Q: What is the target, and where does the binder sit?

A: It is a MORN repeat protein from Kribbella. The site lies mostly on its strands and mixes hydrophobic and charged side chains.

Q: Here is the target: MSTTRRGTWHCARVNEGQEGSALRVPDSELEFGPDLVMHYRGQPFTGIAFDVMEDGTRSELSYVDGLQHGPARDWDASGRLRAEDFWRTNVRHGVSRTYDENGAVISEQWWDHDTRVNAPPSDE

And here is the starting design, a 76-residue minibinder: MKRYFVPLFGGDPVVADEDELIEIVRELAEYEEFDAEEVIAKIREALKDEDKESWQVPVKLKYGPRTYIFLYQLLQ

In silico complex, binder last:
């Protein structure tokens, strides 16, 4: 399938390290807008959206310019990573993993621009 | 009759009314392996908030991190 995906440009714009200084907001303060991207206070959101559930589990999603980009992660109440996947401009791209309470991989799936594949996708 | 724009993960976005949306969620649940009825109940509850034009409904995946179904109400 060689349909042109010239649009990987937005992935390239991301870049330079979003360290611990990234803006972090509660997921409840974001709104999905008519331009089909996530907004924080009326602007496309760049940063980390977090949610803390009543049982102490936590979720984080990464955004750039209102599009999901970078890791998405869940932790259990003890702070152990239980699931993660990776996104590029609103599509899954890379590995999706879940972990048991000891950190061992329970499941592993690979995604190439939202298509489930049998091996790690090429680096595009 | 209210219609919603639903960008679906892994597929093309669709426009659906509430009944169509519910059937789409049931189909997604088979492929993505989440509890369809739990998510449908959350969708119905979220849509009761008529002061909003968009919603995000959490989805607990069996083999991945928590994700969301996003809904945007199309103006009539």
């Amino acid at each position: 399938m060689s349909t042109t995906r010239r649009g990987t440009w937005h992935c390239a714009r991301v870049n330079e390290g979003q360290e611990g200084s990234a803006l972090r907001v509660p997921d409840s303060e974001l709104e999905f807008g008519p331009d089909l991207v996530m907004h924080y206070r009326g602007q496309p959101f760049t940063g980390i959206a977090f949610d803390v559930m009543e049982d102490g589990t936590r979720s984080e999603l990464s955004y750039v310019d209102g599009l999901q980009h970078g890791p998405a992660r869940d932790w259990d109440a003890s702070g152990r990573l239980r699931a993660e996947d990776f996104w590029r401009t609103n599509v899954r791209h890379g590995v999706s993993r879940t972990y048991d309470e000891n950190g061992a991989v329970i499941s592993e799936q690979w995604w190439d621009h939202d298509t489930r594949v049998n091996a790690p996708p090429s680096d595009e | 009759m209210k219609r919603y724009f639903v960008p679906l993960f892994g597929g093309d976005p669709v426009v659906a009314d509430e009944d169509e949306l519910i059937e789409i969620v049931r189909e997604l649940a088979e492929y993505e392996e989440f509890d369809a009825e739990e998510v449908i109940a959350k969708i119905r509850e979220a849509l009761k908030d008529e002061d909003k034009e968009s919603w995000q409904v959490p989805v607990k995946l069996k083999y991945g991190p928590r994700t969301y179904i996003f809904l945007y109400q199309l103006l009539q």

How are its variants judged?

A: Each is compared with the incumbent, the best design so far. Structures and binding effects alike are computed from modelled interfaces, not measured.

Q: The binder's loop residue Arg66 forms a salt bridge with target Asp51 and rests against Met53 and Ser59. What does leucine in place of Arg66 do?

A: It is predicted to diminish binding and is dropped. Leucine keeps the Ser59 contact and a backbone hydrogen bond to target Asp74, but loses Asp51 and Met53. The missing charge pair is the likely cost.

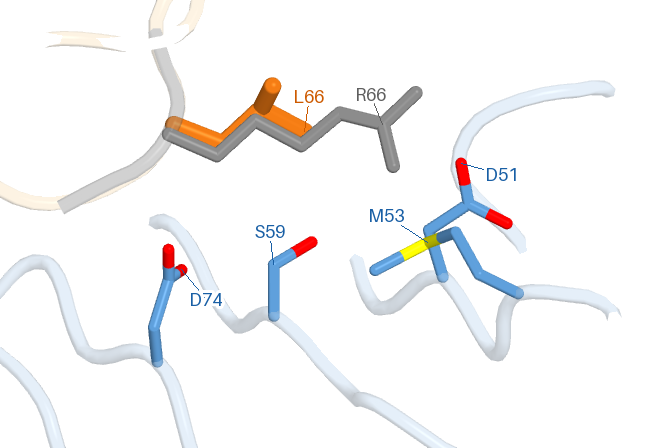
Leucine (orange) in place of Arg66 (gray), with target Asp51, Met53, Ser59 and Asp74 in blue. The close-ups each come from a single predicted structure, whose polar contacts are dashed; the description keeps to bonds found in a majority of the models.

Q: What about asparagine in place of Glu32, a binder loop residue salt-bridged to target Arg92?

A: This is expected to enhance affinity and becomes the incumbent. Asparagine hydrogen-bonds to Arg92. Binder Tyr31 gains a hydrogen bond to the backbone of target Arg116, while binder Glu33 gains one to Gln109 and a salt bridge with Arg116. A neutral residue may let the whole loop settle better.

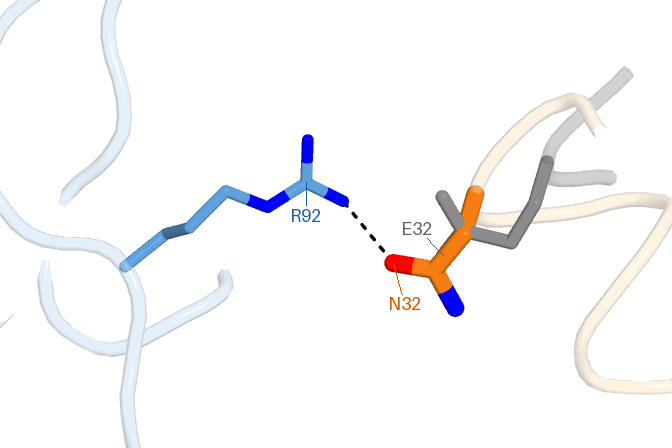
Asparagine in place of Glu32, beside target Arg92.

Q: The binder's loop residue Gly64 only grazes target Ala83, Ser96 and Thr98. How does asparagine in place of Gly64 fare?

A: It is predicted to diminish binding sharply and is discarded. No reliable pose emerges, so the reason is uncertain, but the loop may need glycine's small size or backbone freedom.

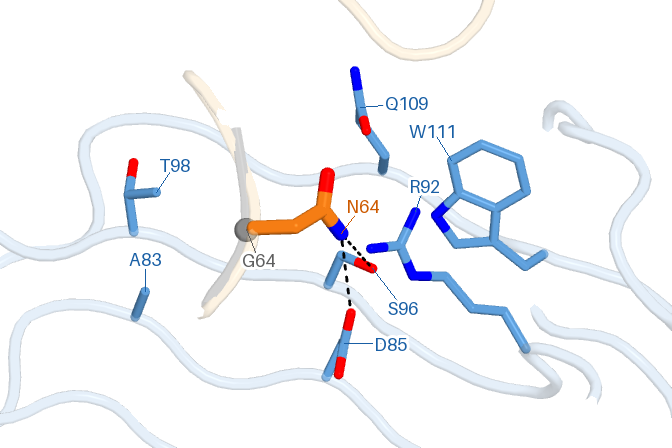
Asparagine in place of Gly64, with target residues including Ala83, Ser96 and Thr98.

Q: And methionine in place of Leu61, a binder loop residue that brushes target Asp85 and Arg92?

A: That is expected to reduce affinity, so leucine stays. Methionine only skims Arg92, and binder Glu33 loses its hydrogen bond to target Gln109. Leucine may help position neighboring parts of the binder.

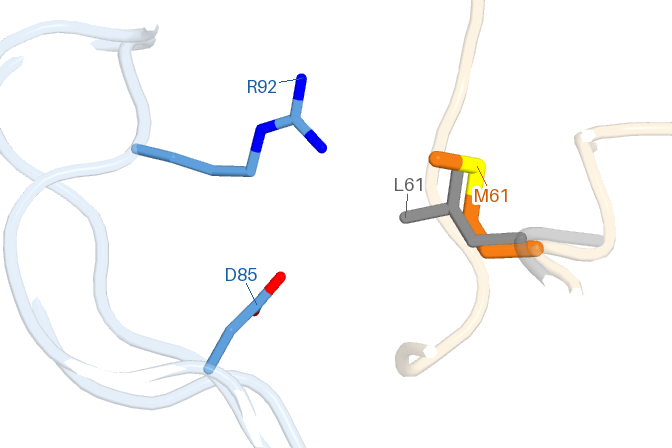
Methionine in place of Leu61, near target Asp85 and Arg92.

Q: In the same loop, Tyr63 lies against target Ser107, and its backbone hydrogen-bonds to Ser96. What happens with leucine in place of Tyr63?

A: The mutation is expected to reduce affinity greatly and is not kept. The variant cannot be placed on the target with confidence. Perhaps the aromatic ring supports the loop in a way leucine cannot.

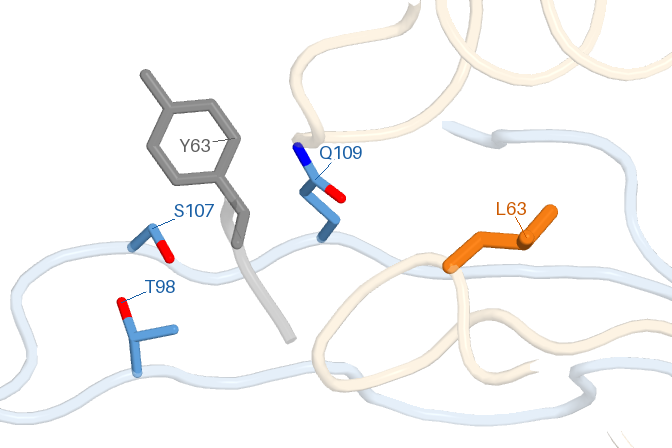
Leucine in place of Tyr63, overlaid on the earlier design's pose, with target Thr98, Ser107 and Gln109.

Q: Tyr72, on the binder's fourth strand, covers target Phe32, Gly33 and Pro34. What about tryptophan in place of Tyr72?

A: Predicted binding is about the same, and tyrosine stays. Tryptophan covers the same residues, suggesting that the smaller ring already serves this patch.

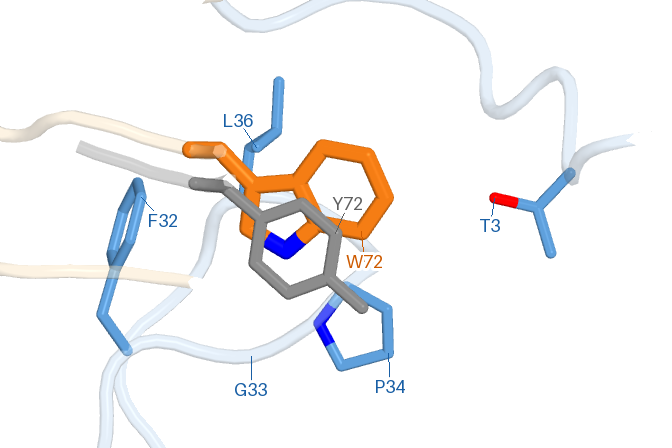
Tryptophan in place of Tyr72, with target Phe32, Gly33, Pro34 and Leu36.

Q: On that strand, Tyr68 hydrogen-bonds to target Asp27 and leans on both it and Leu61. What does leucine in place of Tyr68 do?

A: Expected affinity hardly moves, so the incumbent stands. Leucine retains only Leu61. The binder also loses contacts from Pro13 to target Leu36, Gln56 to Asp27 and Tyr72 to Gly33. However, its Phe9 meets target Trp87, and its Gln56 hydrogen-bonds to the backbone of Leu30, so gains may offset losses.

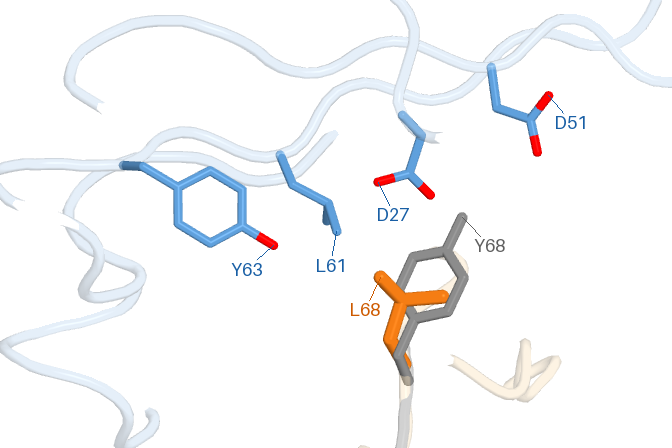
Leucine in place of Tyr68, with target Asp27, Asp51, Leu61 and Tyr63.

Q: The binder's loop residue Pro65 nestles against target Ala72, Arg73, Asp74, Ala83, Glu84 and Asp85. How about asparagine in place of Pro65?

A: It is predicted to diminish binding severely, and proline is retained. There is no dependable pose to inspect. Proline's compact ring plausibly both fits against these strands and stiffens the loop, which a flexible polar residue would do poorly.

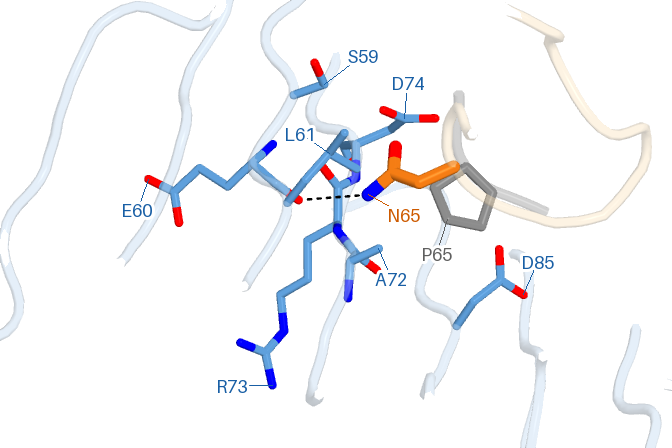
Asparagine in place of Pro65, with target residues including Ala72, Arg73, Asp74 and Asp85.

Q: Binder Asn32 hydrogen-bonds from its loop to target Arg92. What comes of phenylalanine in place of Asn32?

A: Binding is predicted to stay level, so asparagine remains. The ring lies against target Arg92, Trp111 and Asp114, while binder Glu33 loses its bond to Gln109 and binder Arg66 its contact with Ser59. Since such different neutral residues fare alike, removing glutamate's charge may be what matters here.

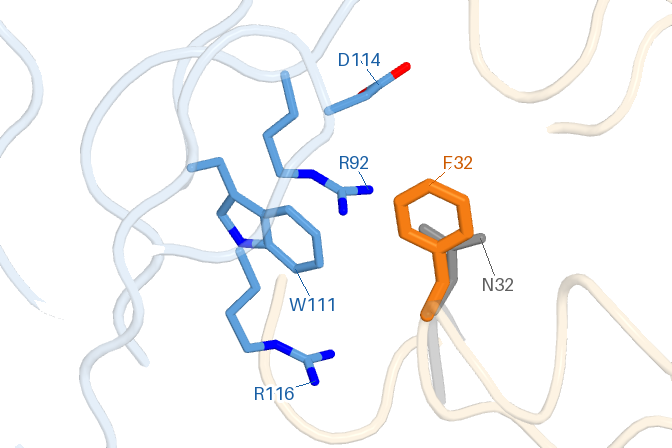
Phenylalanine in place of Asn32, with target Arg92, Trp111, Asp114 and Arg116.

Q: Phe5, on the binder's first strand, touches target Leu36. What about alanine in place of Phe5?

A: This is predicted to boost binding and is carried forward with Asn32. Alanine still touches Leu36, binder Gln56 gains contact with target Met38, and binder Arg66 loses contact with Met53. The ring may be more bulk than this spot needs, though the contacts do not clearly explain the gain.

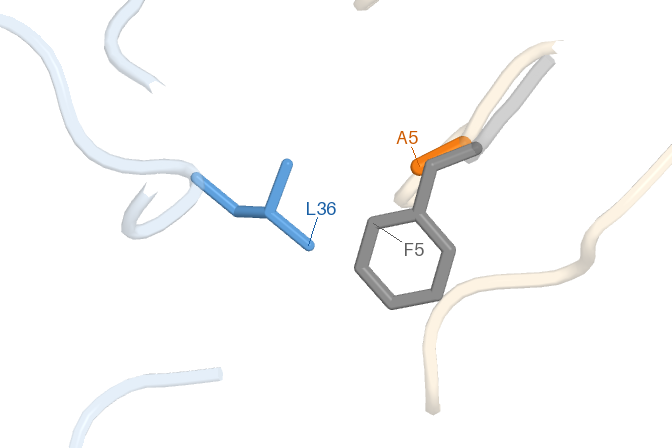
Alanine in place of Phe5, beside target Leu36.

Q: Gln56, on the binder's third strand, now rests on target Met38. How does lysine in place of Gln56 compare?

A: Expected affinity is essentially unchanged, and glutamine stays. Lysine keeps Met38 and adds a salt bridge with target Asp27, plus hydrogen bonds to the backbones of Asp27 and Leu30. The cost of immobilizing lysine and stripping away its water may cancel their benefit.

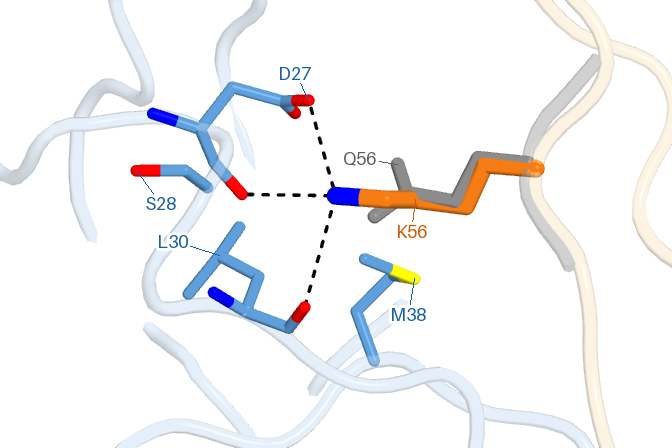
Lysine in place of Gln56, with target Asp27, Ser28, Leu30 and Met38.

Q: And isoleucine in place of Phe9, a binder loop residue in faint contact with target Trp87, Asn90, Val91 and Asp114?

A: It makes little difference to predicted binding and is not adopted. Isoleucine has no persistent contact with the target, but there is probably little to lose at this stage.

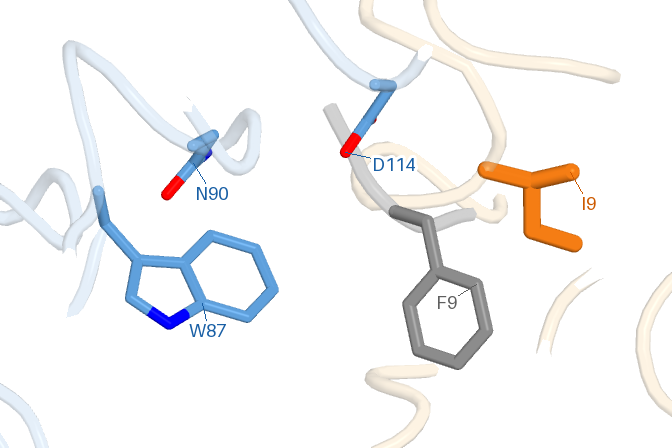
Isoleucine in place of Phe9, with target Trp87, Asn90 and Asp114.

Q: Pro7, on the binder's first strand, sits against target Phe32. What does isoleucine in place of Pro7 do?

A: It is expected to enhance affinity and joins the incumbent. Isoleucine still meets Phe32. Binder Phe9 gains contact with target Arg92, and binder Arg66 regains Met53. The backbone of binder Gly10 switches its hydrogen bond from target Asn90 to Asp114, while binder Tyr31 loses one to Asp114's backbone. Isoleucine suits a strand better than proline and may reposition the following loop.

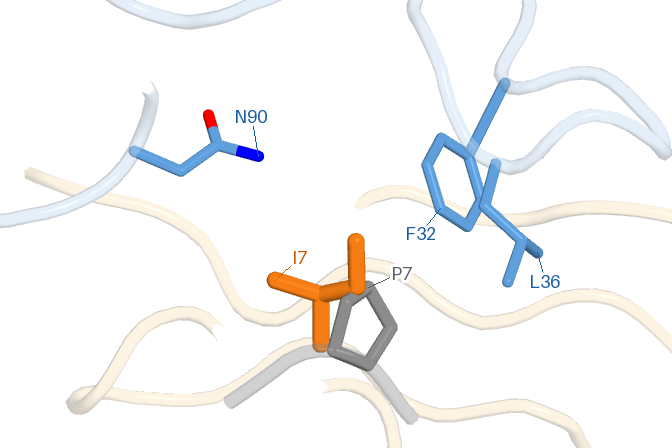
Isoleucine in place of Pro7, with target Phe32, Leu36 and Asn90.

Q: What about tryptophan in place of Pro13, a binder loop residue touching target Leu36?

A: Predicted affinity holds steady, so proline stays. Tryptophan also touches Leu36. Binder Gly11 gains a backbone-to-backbone hydrogen bond with target Asn90, while binder Phe9 loses Arg92. The larger side chain apparently finds no extra surface to use.

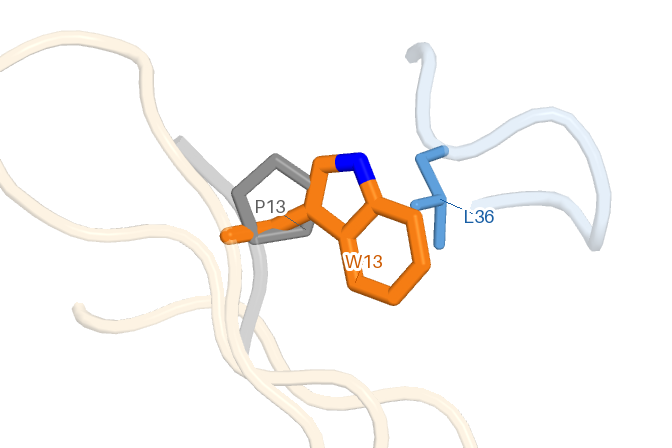
Tryptophan in place of Pro13, beside target Leu36.

Q: The incumbent's Gln56 hydrogen-bonds to target Asp27 and touches Met38. What happens with histidine in place of Gln56?

A: The variant is predicted to boost binding and takes over as incumbent. Histidine keeps both contacts, binder Tyr68 gains a hydrogen bond to Asp27, and binder Phe9 reaches target Asp114. A rigid polar ring may organize this region better than flexible glutamine or lysine.

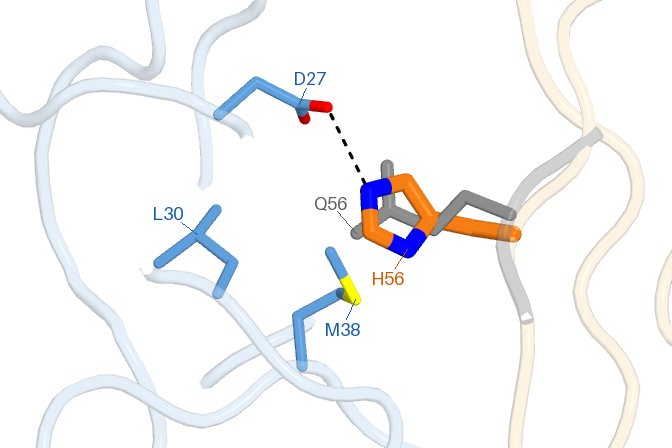
Histidine in place of Gln56, with target Asp27, Leu30 and Met38.

Q: The backbone of the binder's loop residue Gly64 now hydrogen-bonds to target Arg82. What does asparagine in place of Gly64 do in this setting?

A: It is again expected to reduce affinity greatly, so glycine stays. Asparagine bonds to target Asp85 instead, and binder Tyr68 gains a hydrogen bond to Asp51. But binder Phe9 loses target Arg92 and Asp114, and binder Gly10 loses its bond to Asp114. Accommodating the side chain may shift the binder enough to loosen another loop.

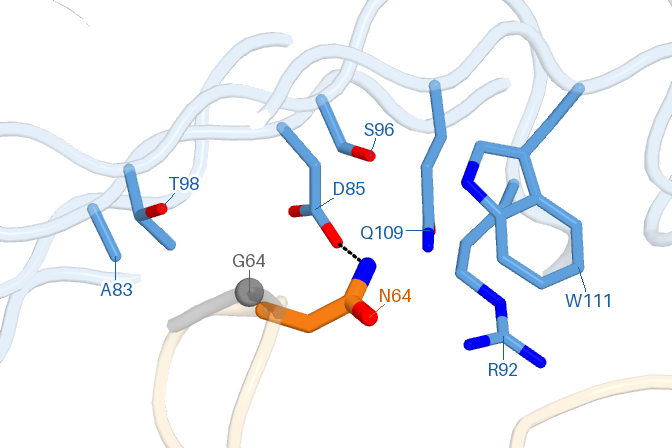
Asparagine in place of Gly64, with target residues including Ala83, Asp85 and Arg92.

Q: Which design is best overall?

A: The one combining Ala5, Ile7, Asn32 and His56. Together these mutations are predicted to boost binding greatly over the start, and the interface is modelled with confidence.

Its sequence is: MKRYAVILFGGDPVVADEDELIEIVRELAEYNEFDAEEVIAKIREALKDEDKESWHVPVKLKYGPRTYIFLYQLLQ

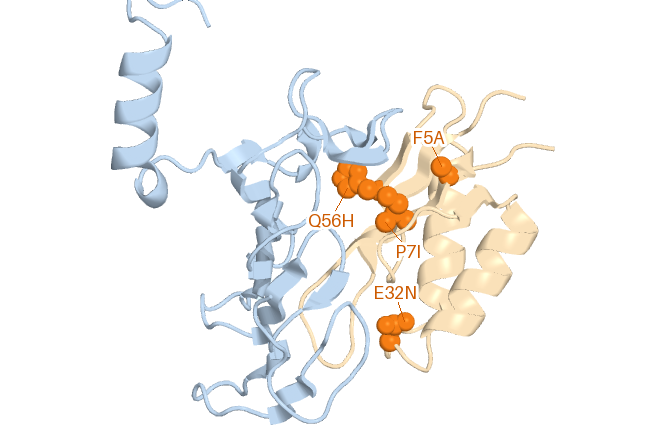
The whole final complex, with the target pale blue, the binder pale orange and the side chains that differ from the start as orange spheres.

Q: What does this target want from a binder?

A: The predictions favor a binder loop carrying aromatic Tyr63, tiny Gly64, compact Pro65 and positive Arg66, which pairs with target Asp51. Every mutation tried in that stretch is expected to reduce affinity, as is methionine in place of nearby Leu61.

Against the target's hydrophobic Phe32, Pro34, Leu36 and Met38, they favor binder strands with a small residue at 5, a branched hydrophobic one at 7 and an aromatic one at 72. Binder Ser54 and Phe70 also contact this patch but are untested. Histidine is preferred at binder position 56, facing target Asp27. A neutral residue suits binder position 32, with neighboring Tyr31 and Glu33 engaging target Arg116.

The main things to avoid are disturbing binder positions 63 to 66 and assuming that more bulk or another salt bridge must help. Tryptophan at binder position 13 or 72, like lysine at 56, brings no predicted gain.